# Fitting a minibinder to a HEAT repeat protein

A tryptophan stands on a helix in this binding site, with other aromatic side chains nearby and charged ones around them. It belongs to our target, a HEAT repeat domain-containing protein from Cyclobacteriaceae. The structures and effects described here came from computation, not from experiment.

Target sequence: MDNNLINKLEKFYDLNDHEKQETLISILNLANDNPKKFINAIQNEKFNRLNNLPIIYEALSKDLDNWADFFITEIERLFETAKQSNTPYSILNHLQEFTFIDPNKFKHRDRIVEILATQLDNENSTFRFCALDLLPDFVKDDDMLTINKMKKLLKDENWRIRYWTYLNLKDIGVLDEQNDKLSWTDRLRSKFLNNLKFQ

Starting binder, 75 residues: MREQLIRWYGGGPRAESEEFADAYLDALERIERSDLPPEERKRLLTRVKAPVVWAPGPREAAATIIERVRRRVGR

Predicted structure:
Amino acid sequence: MDNNLINKLEKFYDLNDHEKQETLISILNLANDNPKKFINAIQNEKFNRLNNLPIIYEALSKDLDNWADFFITEIERLFETAKQSNTPYSILNHLQEFTFIDPNKFKHRDRIVEILATQLDNENSTFRFCALDLLPDFVKDDDMLTINKMKKLLKDENWRIRYWTYLNLKDIGVLDEQNDKLSWTDRLRSKFLNNLKFQ
Amino acid sequence: MREQLIRWYGGGPRAESEEFADAYLDALERIERSDLPPEERKRLLTRVKAPVVWAPGPREAAATIIERVRRRVGR
């Protein structure tokens, strides 16, 4: 990867909209020219220290016909890396970069849902939380098995996961107001967090 | 609201908690002024709450908030 592109990546968010789009196109062209070389380069430790993954994921998400398999490999790598980490949240927070993927154009949408739903049973609450952080963007409204598995987390042992589940299910419109309620103590906690929005 | 946000991560350096509070309030303002479609604004408002709910500390929360907004709003 040439030094001019690396310099643009370091300053990406300072670029104007035209320069940002040109940079994304340049990344995608480089990736398509030699995919294996590109994947090896972005896995290099020096490249990772620049925190360029969000920009790379955005670029590759523009060509899902060629790059859909990469995202499956990548999500599996993130979960495996997090298993071996003392700070799994810092790794799994990268799942939010997958929100650049248009789920209606992604041939592996059901596979990502399956991977994330598997993590809803993880003993580590960070894995459950991070799976909930992405799953709403990919789950289909009629996928009742996955939605019901998410709803079980309304009874999770961790109050933050109960709140996060409620907020996300409400946001995507799948709450049944009579059956999918937070406890009164959780509602008090959630009022504090929601009041951070009233200004 | 700013003082409530500062206290959310109490027990550490006040400057880090102030950075978090300012990042969150700035994020809310940027999202509200943005060109994003209404559904995307709604989802982004939810996503910036994730660090308030889960991040281990104010520096991680602030960094996450800034990053999530910057990618979608660009200002």

The binder met the target mainly through helices 1, 3 and 4. Every mutation was made in the binder, and each mutant was compared with the parent sequence, meaning the best design up to that point.

## 1. V53A

Predicted binding after V53A was far worse than that of the parent sequence. V53, in helix 3, had nestled against the target's F129, R160, Y163 and W164, with a backbone hydrogen bond to R160. The mutant could not be placed reliably on the target, suggesting that alanine was too small to anchor it there.

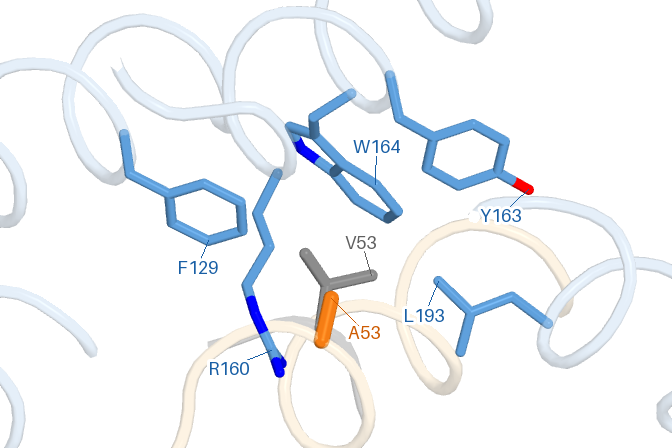
V53A beside the target's F129, R160, Y163, W164 and L193, with the old side chain gray, the new one orange and target residues blue. Here and below, any dashes link polar atoms that lie close in one sampled model; a bond that most other predictions lack is treated as absent in the text.

## 2. T46K

T46K is worth a look, because it improved predicted binding. In helix 3, threonine had touched the target's W164 and L167 and hydrogen-bonded to D171. Lysine lay against W164, hydrogen-bonded to N168 and formed a salt bridge with D171, as the binder's R43 gave up both polar partners. A long hydrocarbon stem with a charged tip probably suits an aromatic ring next to an acid. T46K was carried forward.

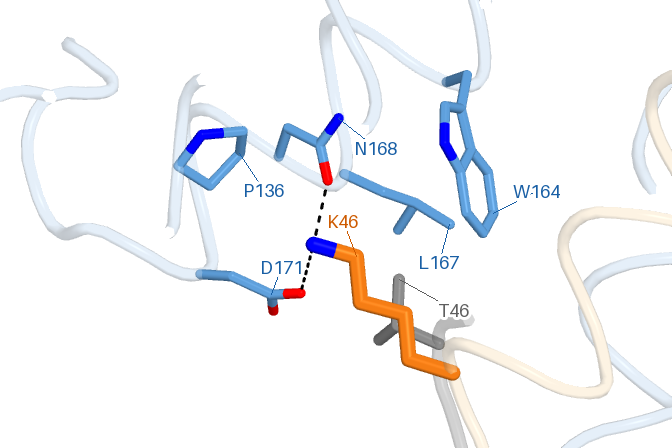
T46K with the target's W164, L167, N168 and D171.

## 3. W54A

The thing to know about W54A is that it strengthened the modelled interaction. This helix 3 tryptophan had spread across the target's Y89, S125, T126, F129, N158, R160 and I161, whereas alanine touched only F129. The large ring may have kept the rest of the binder from seating well, so extensive contact need not be favorable. W54A was kept.

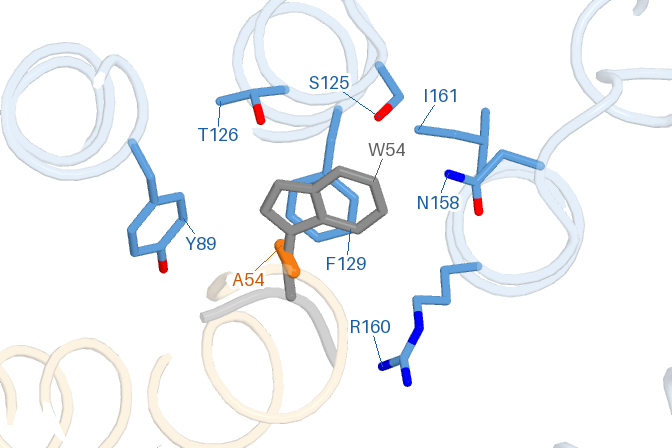
W54A with target residues including Y89, F129, R160 and I161.

## 4. K49L

With K49L, computed binding was better than the parent's. The helix 3 lysine had rested on the target's W164 and L193, hydrogen-bonding to the L193 backbone. Leucine contacted W164, L196 and K197 instead. It plausibly matched this largely nonpolar patch and avoided putting positive charge near K197. K49L joined the parent sequence.

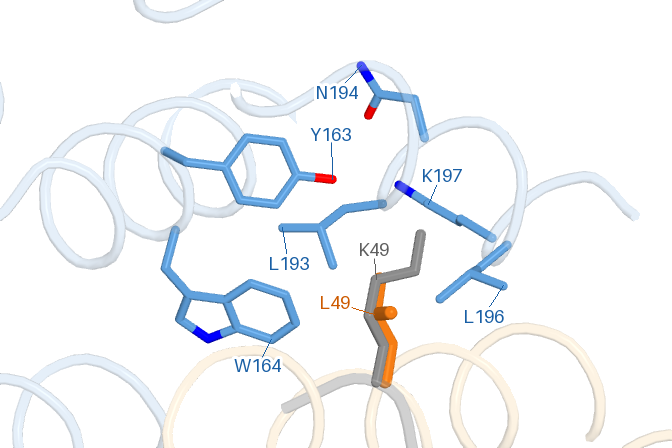
K49L with the target's W164, L193, L196 and K197.

## 5. E19A

E19A left predicted binding about where it was. Neither glutamate nor alanine at this helix 2 position made lasting contact with the target, so there was probably little to gain or lose. The parent was retained.

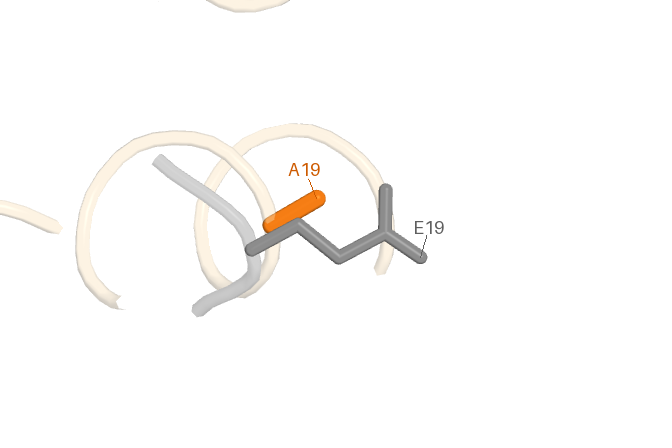
E19A, with no target residue near enough to draw.

## 6. L5A

The point about L5A is that it greatly weakened the modelled interaction. L5, in helix 1, had covered the target's F192 and L196, but alanine only grazed L196. The binder's L49 also lost L196, and its R71 lost a salt bridge to the target's E58. Leucine seemed to support packing beyond its own position, and it stayed.

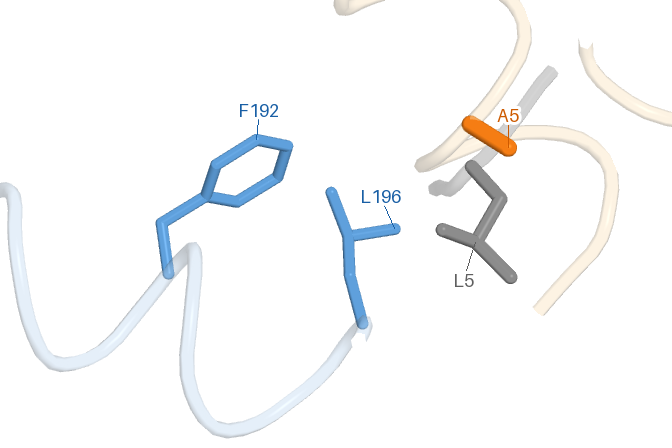
L5A with the target's F192 and L196.

## 7. Y9W

Expected binding after Y9W was on par with that of the parent sequence. Neither ring at this helix 1 position engaged the target consistently, so the extra aromatic surface apparently went unused. The mutant was not adopted.

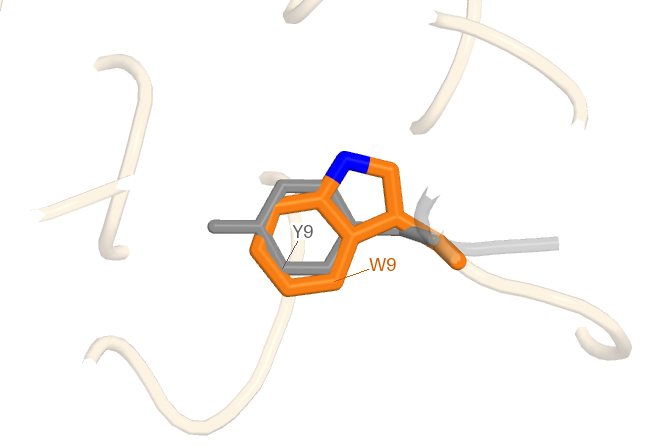
Y9W, with no target residue within drawing range.

## 8. R43K

R43K hardly moved predicted binding. In this parent, R43 of helix 3 had no stable partner on the target, and lysine found none either while preserving the charge. Arginine remained.

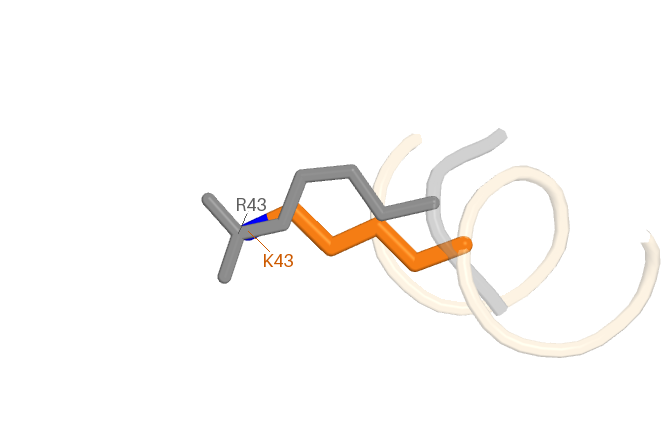
R43K, shown without target residues because none lies close enough.

## 9. L5T

L5T sharply weakened the computed interaction. Leucine had joined helix 1 to the target's F192 and L196, and with threonine no dependable binding arrangement emerged. A shorter, polar side chain that is less comfortable in helices was probably a poor substitute on this hydrophobic surface. The parent stood.

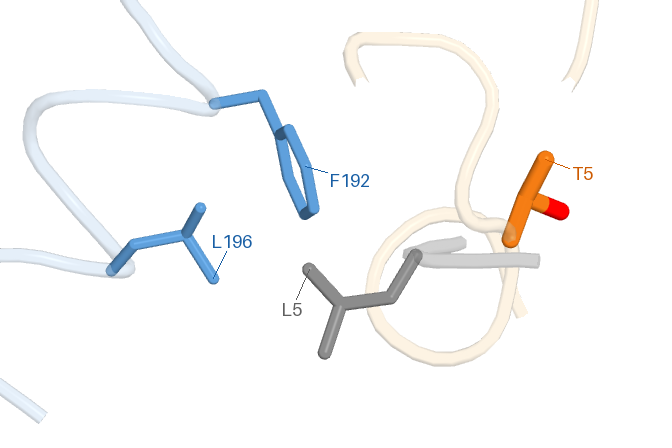
L5T laid onto the parent's pose, beside the target's F192 and L196.

## 10. Y9W+G12A+T64A

Predicted binding after Y9W+G12A+T64A was better than the parent's. Position 9 in helix 1 and position 12 in a loop had no persistent target contact before or after. In helix 4, T64 had leaned on the target's N93, while alanine just brushed Y89 and N93. The binder's E67 now reached the target's P54, R68 formed a salt bridge with D133, and R72 hydrogen-bonded to the T99 backbone.

Helix 4 may have settled more closely, but no single mutation can take the credit. Y9W alone had been neutral, and the other two were not tested separately. All three were carried forward.

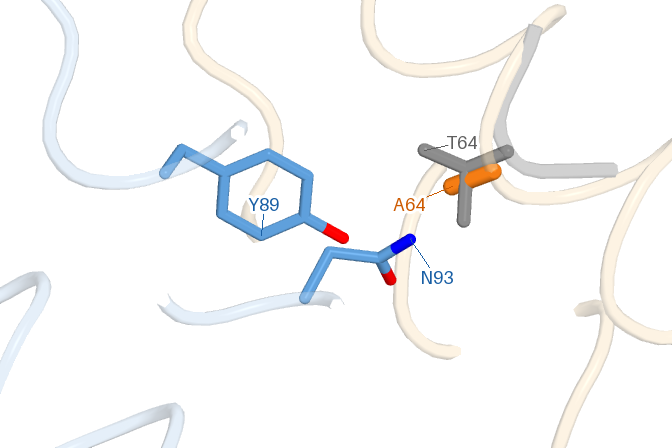
T64A with the target's Y89 and N93.

## 11. A55W

A55W deserves attention, because it severely impaired predicted binding. The alanine, in the loop after helix 3, had touched the target's Y89. Tryptophan added S125, T126, F129, N158, R160 and I161, hydrogen-bonding to T126, and so occupied the patch that the binder's W54 once had. The binder shifted: its L5 lost F192 and L196, and its W8 lost L193. Filling this patch apparently pried helix 1 away, and the mutant was dropped.

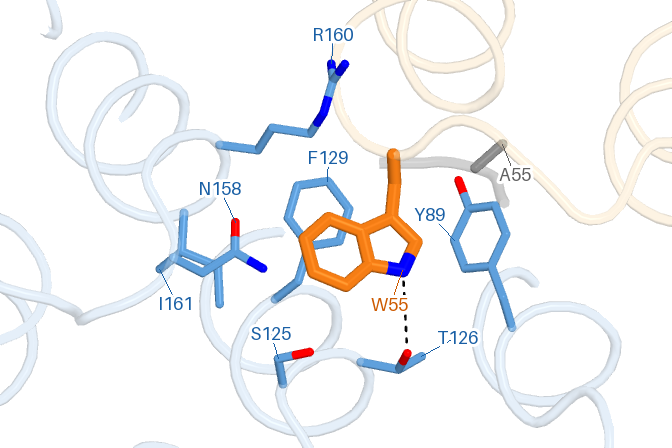
A55W with target residues including Y89, T126, F129 and R160.

## 12. L5E

The thing to know about L5E is that it made the modelled interaction much weaker. Where leucine had held helix 1 against the target's F192 and L196, glutamate scarcely reached L196, and the binder's L49 lost that residue too. Like alanine and threonine, glutamate presumably lacked the necessary hydrophobic bulk. Leucine was retained.

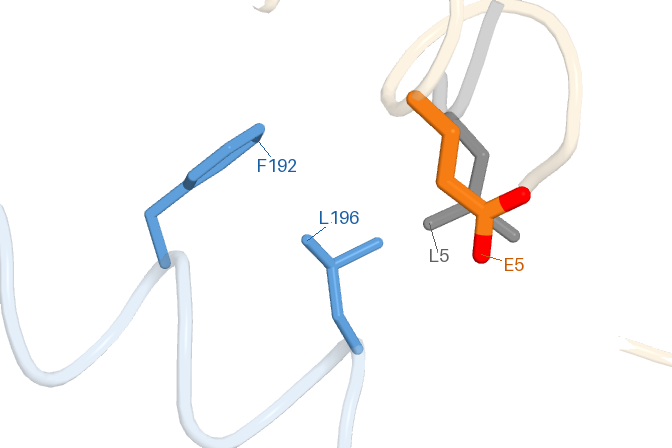
L5E with the target's F192 and L196.

## 13. V53A

In the updated parent, V53A gave worse predicted binding. This time the binder stayed in place, and alanine kept the target's F129 and W164 and the backbone hydrogen bond to R160. It lost valine's packing against R160, Y163 and L193. The intervening mutations may have cushioned the loss, but the pocket still seemed underfilled, so valine stayed.

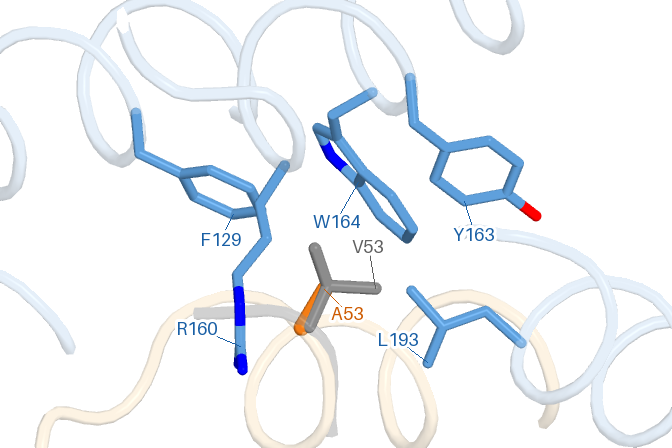
V53A in the updated parent, with the target's F129, R160, Y163, W164 and L193.

## 14. P51A

P51A impaired computed binding. At this helix 3 position, proline and alanine alike only skimmed the target's Y89, so direct contact does not explain the result. Elsewhere some contacts formed, but the binder's A50 lost F129 and its R68 lost the salt bridge to D133. Proline may have set a useful backbone shape, and it was kept.

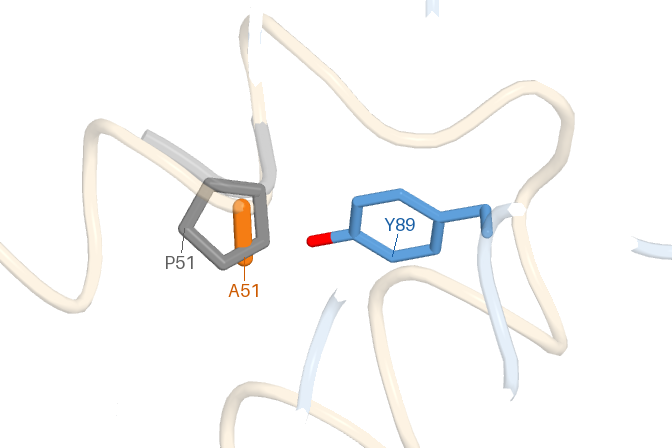
P51A with the target's Y89.

## 15. L28Y

L28Y left the modelled interaction essentially alone. In helix 2, leucine had made glancing contact with the target's Q199, and tyrosine rested on F198. The binder's Y24 gained a hydrogen bond to the L196 backbone, while its M1 lost Q199. These exchanges at the edge of the site may have cancelled out, and the parent was unchanged.

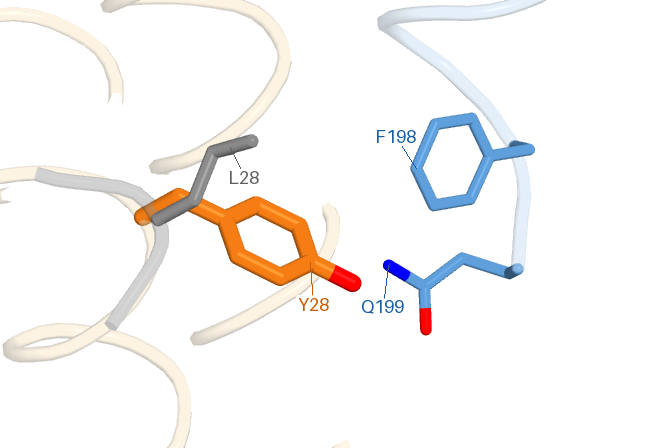
L28Y with the target's F198 and Q199.

## 16. W8F+A64N+E67Y

Expected binding after W8F+A64N+E67Y was far worse than that of the parent sequence. In helix 1, phenylalanine kept the target's F192 and L193 but lost tryptophan's reach to W159 and R160. In helix 4, asparagine pressed on Y89 and N93, which alanine had only brushed, and hydrogen-bonded to N93. Y67 kept the target's P54 and replaced a like-charge encounter with E97 by a hydrogen bond, while the binder's R72 lost its bond to the T99 backbone.

The smaller ring or crowding along helix 4 could have been responsible, but the combined mutant cannot distinguish them. None of these mutations was kept.

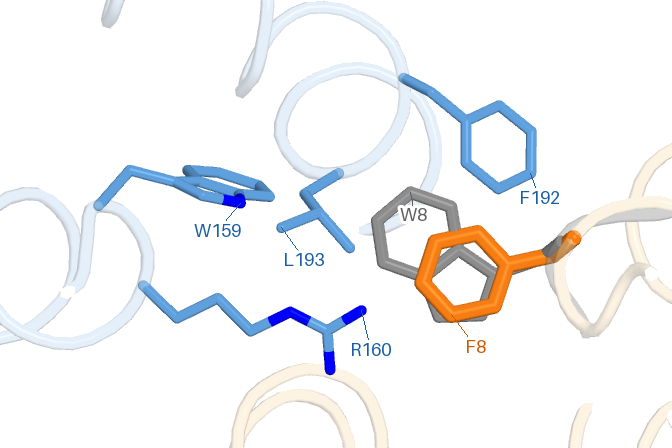
W8F with the target's W159, R160, F192 and L193.

## The resulting design

The best design was mutant 10, carrying Y9W+G12A+T46K+K49L+W54A+T64A. Its predicted binding was far better than that of the starting binder, and its interface was modelled with confidence.

Final sequence: MREQLIRWWGGAPRAESEEFADAYLDALERIERSDLPPEERKRLLKRVLAPVVAAPGPREAAAAIIERVRRRVGR

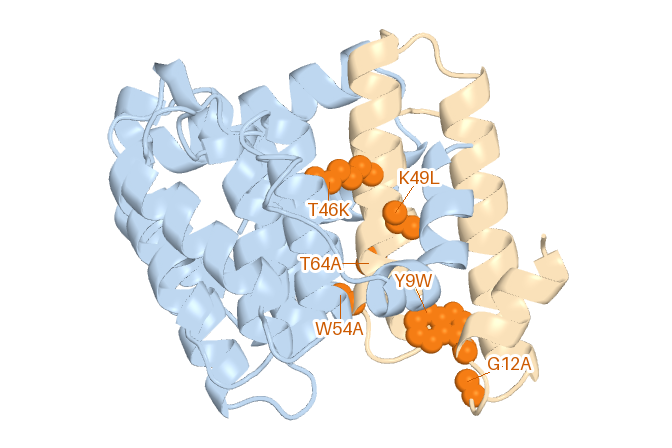
The final complex, with the target pale blue, the binder pale orange and side chains that differ from the start as orange spheres.

## What this target wants

The predictions favor a hydrophobic core, with binder L5 on the target's F192 and L196, L49 on W164 and L196, and V53 among F129, R160, Y163, W164 and L193. Binder W8 extended this core to W159, though it was never changed alone, and P51 was preferred to alanine.

Around the core, the models favor long, positive side chains facing the target's acids, notably binder K46 at D171. Binder R43 and R47 paired with D137, R68 with D133 and R71 with E97, although these pairings were not tested in isolation.

The predictions argue against small or polar residues at binder position 5, shrinking V53, and lysine at 49. They also favor alanine over tryptophan at 54 and 55, where broader contact with the target came with weaker predicted binding.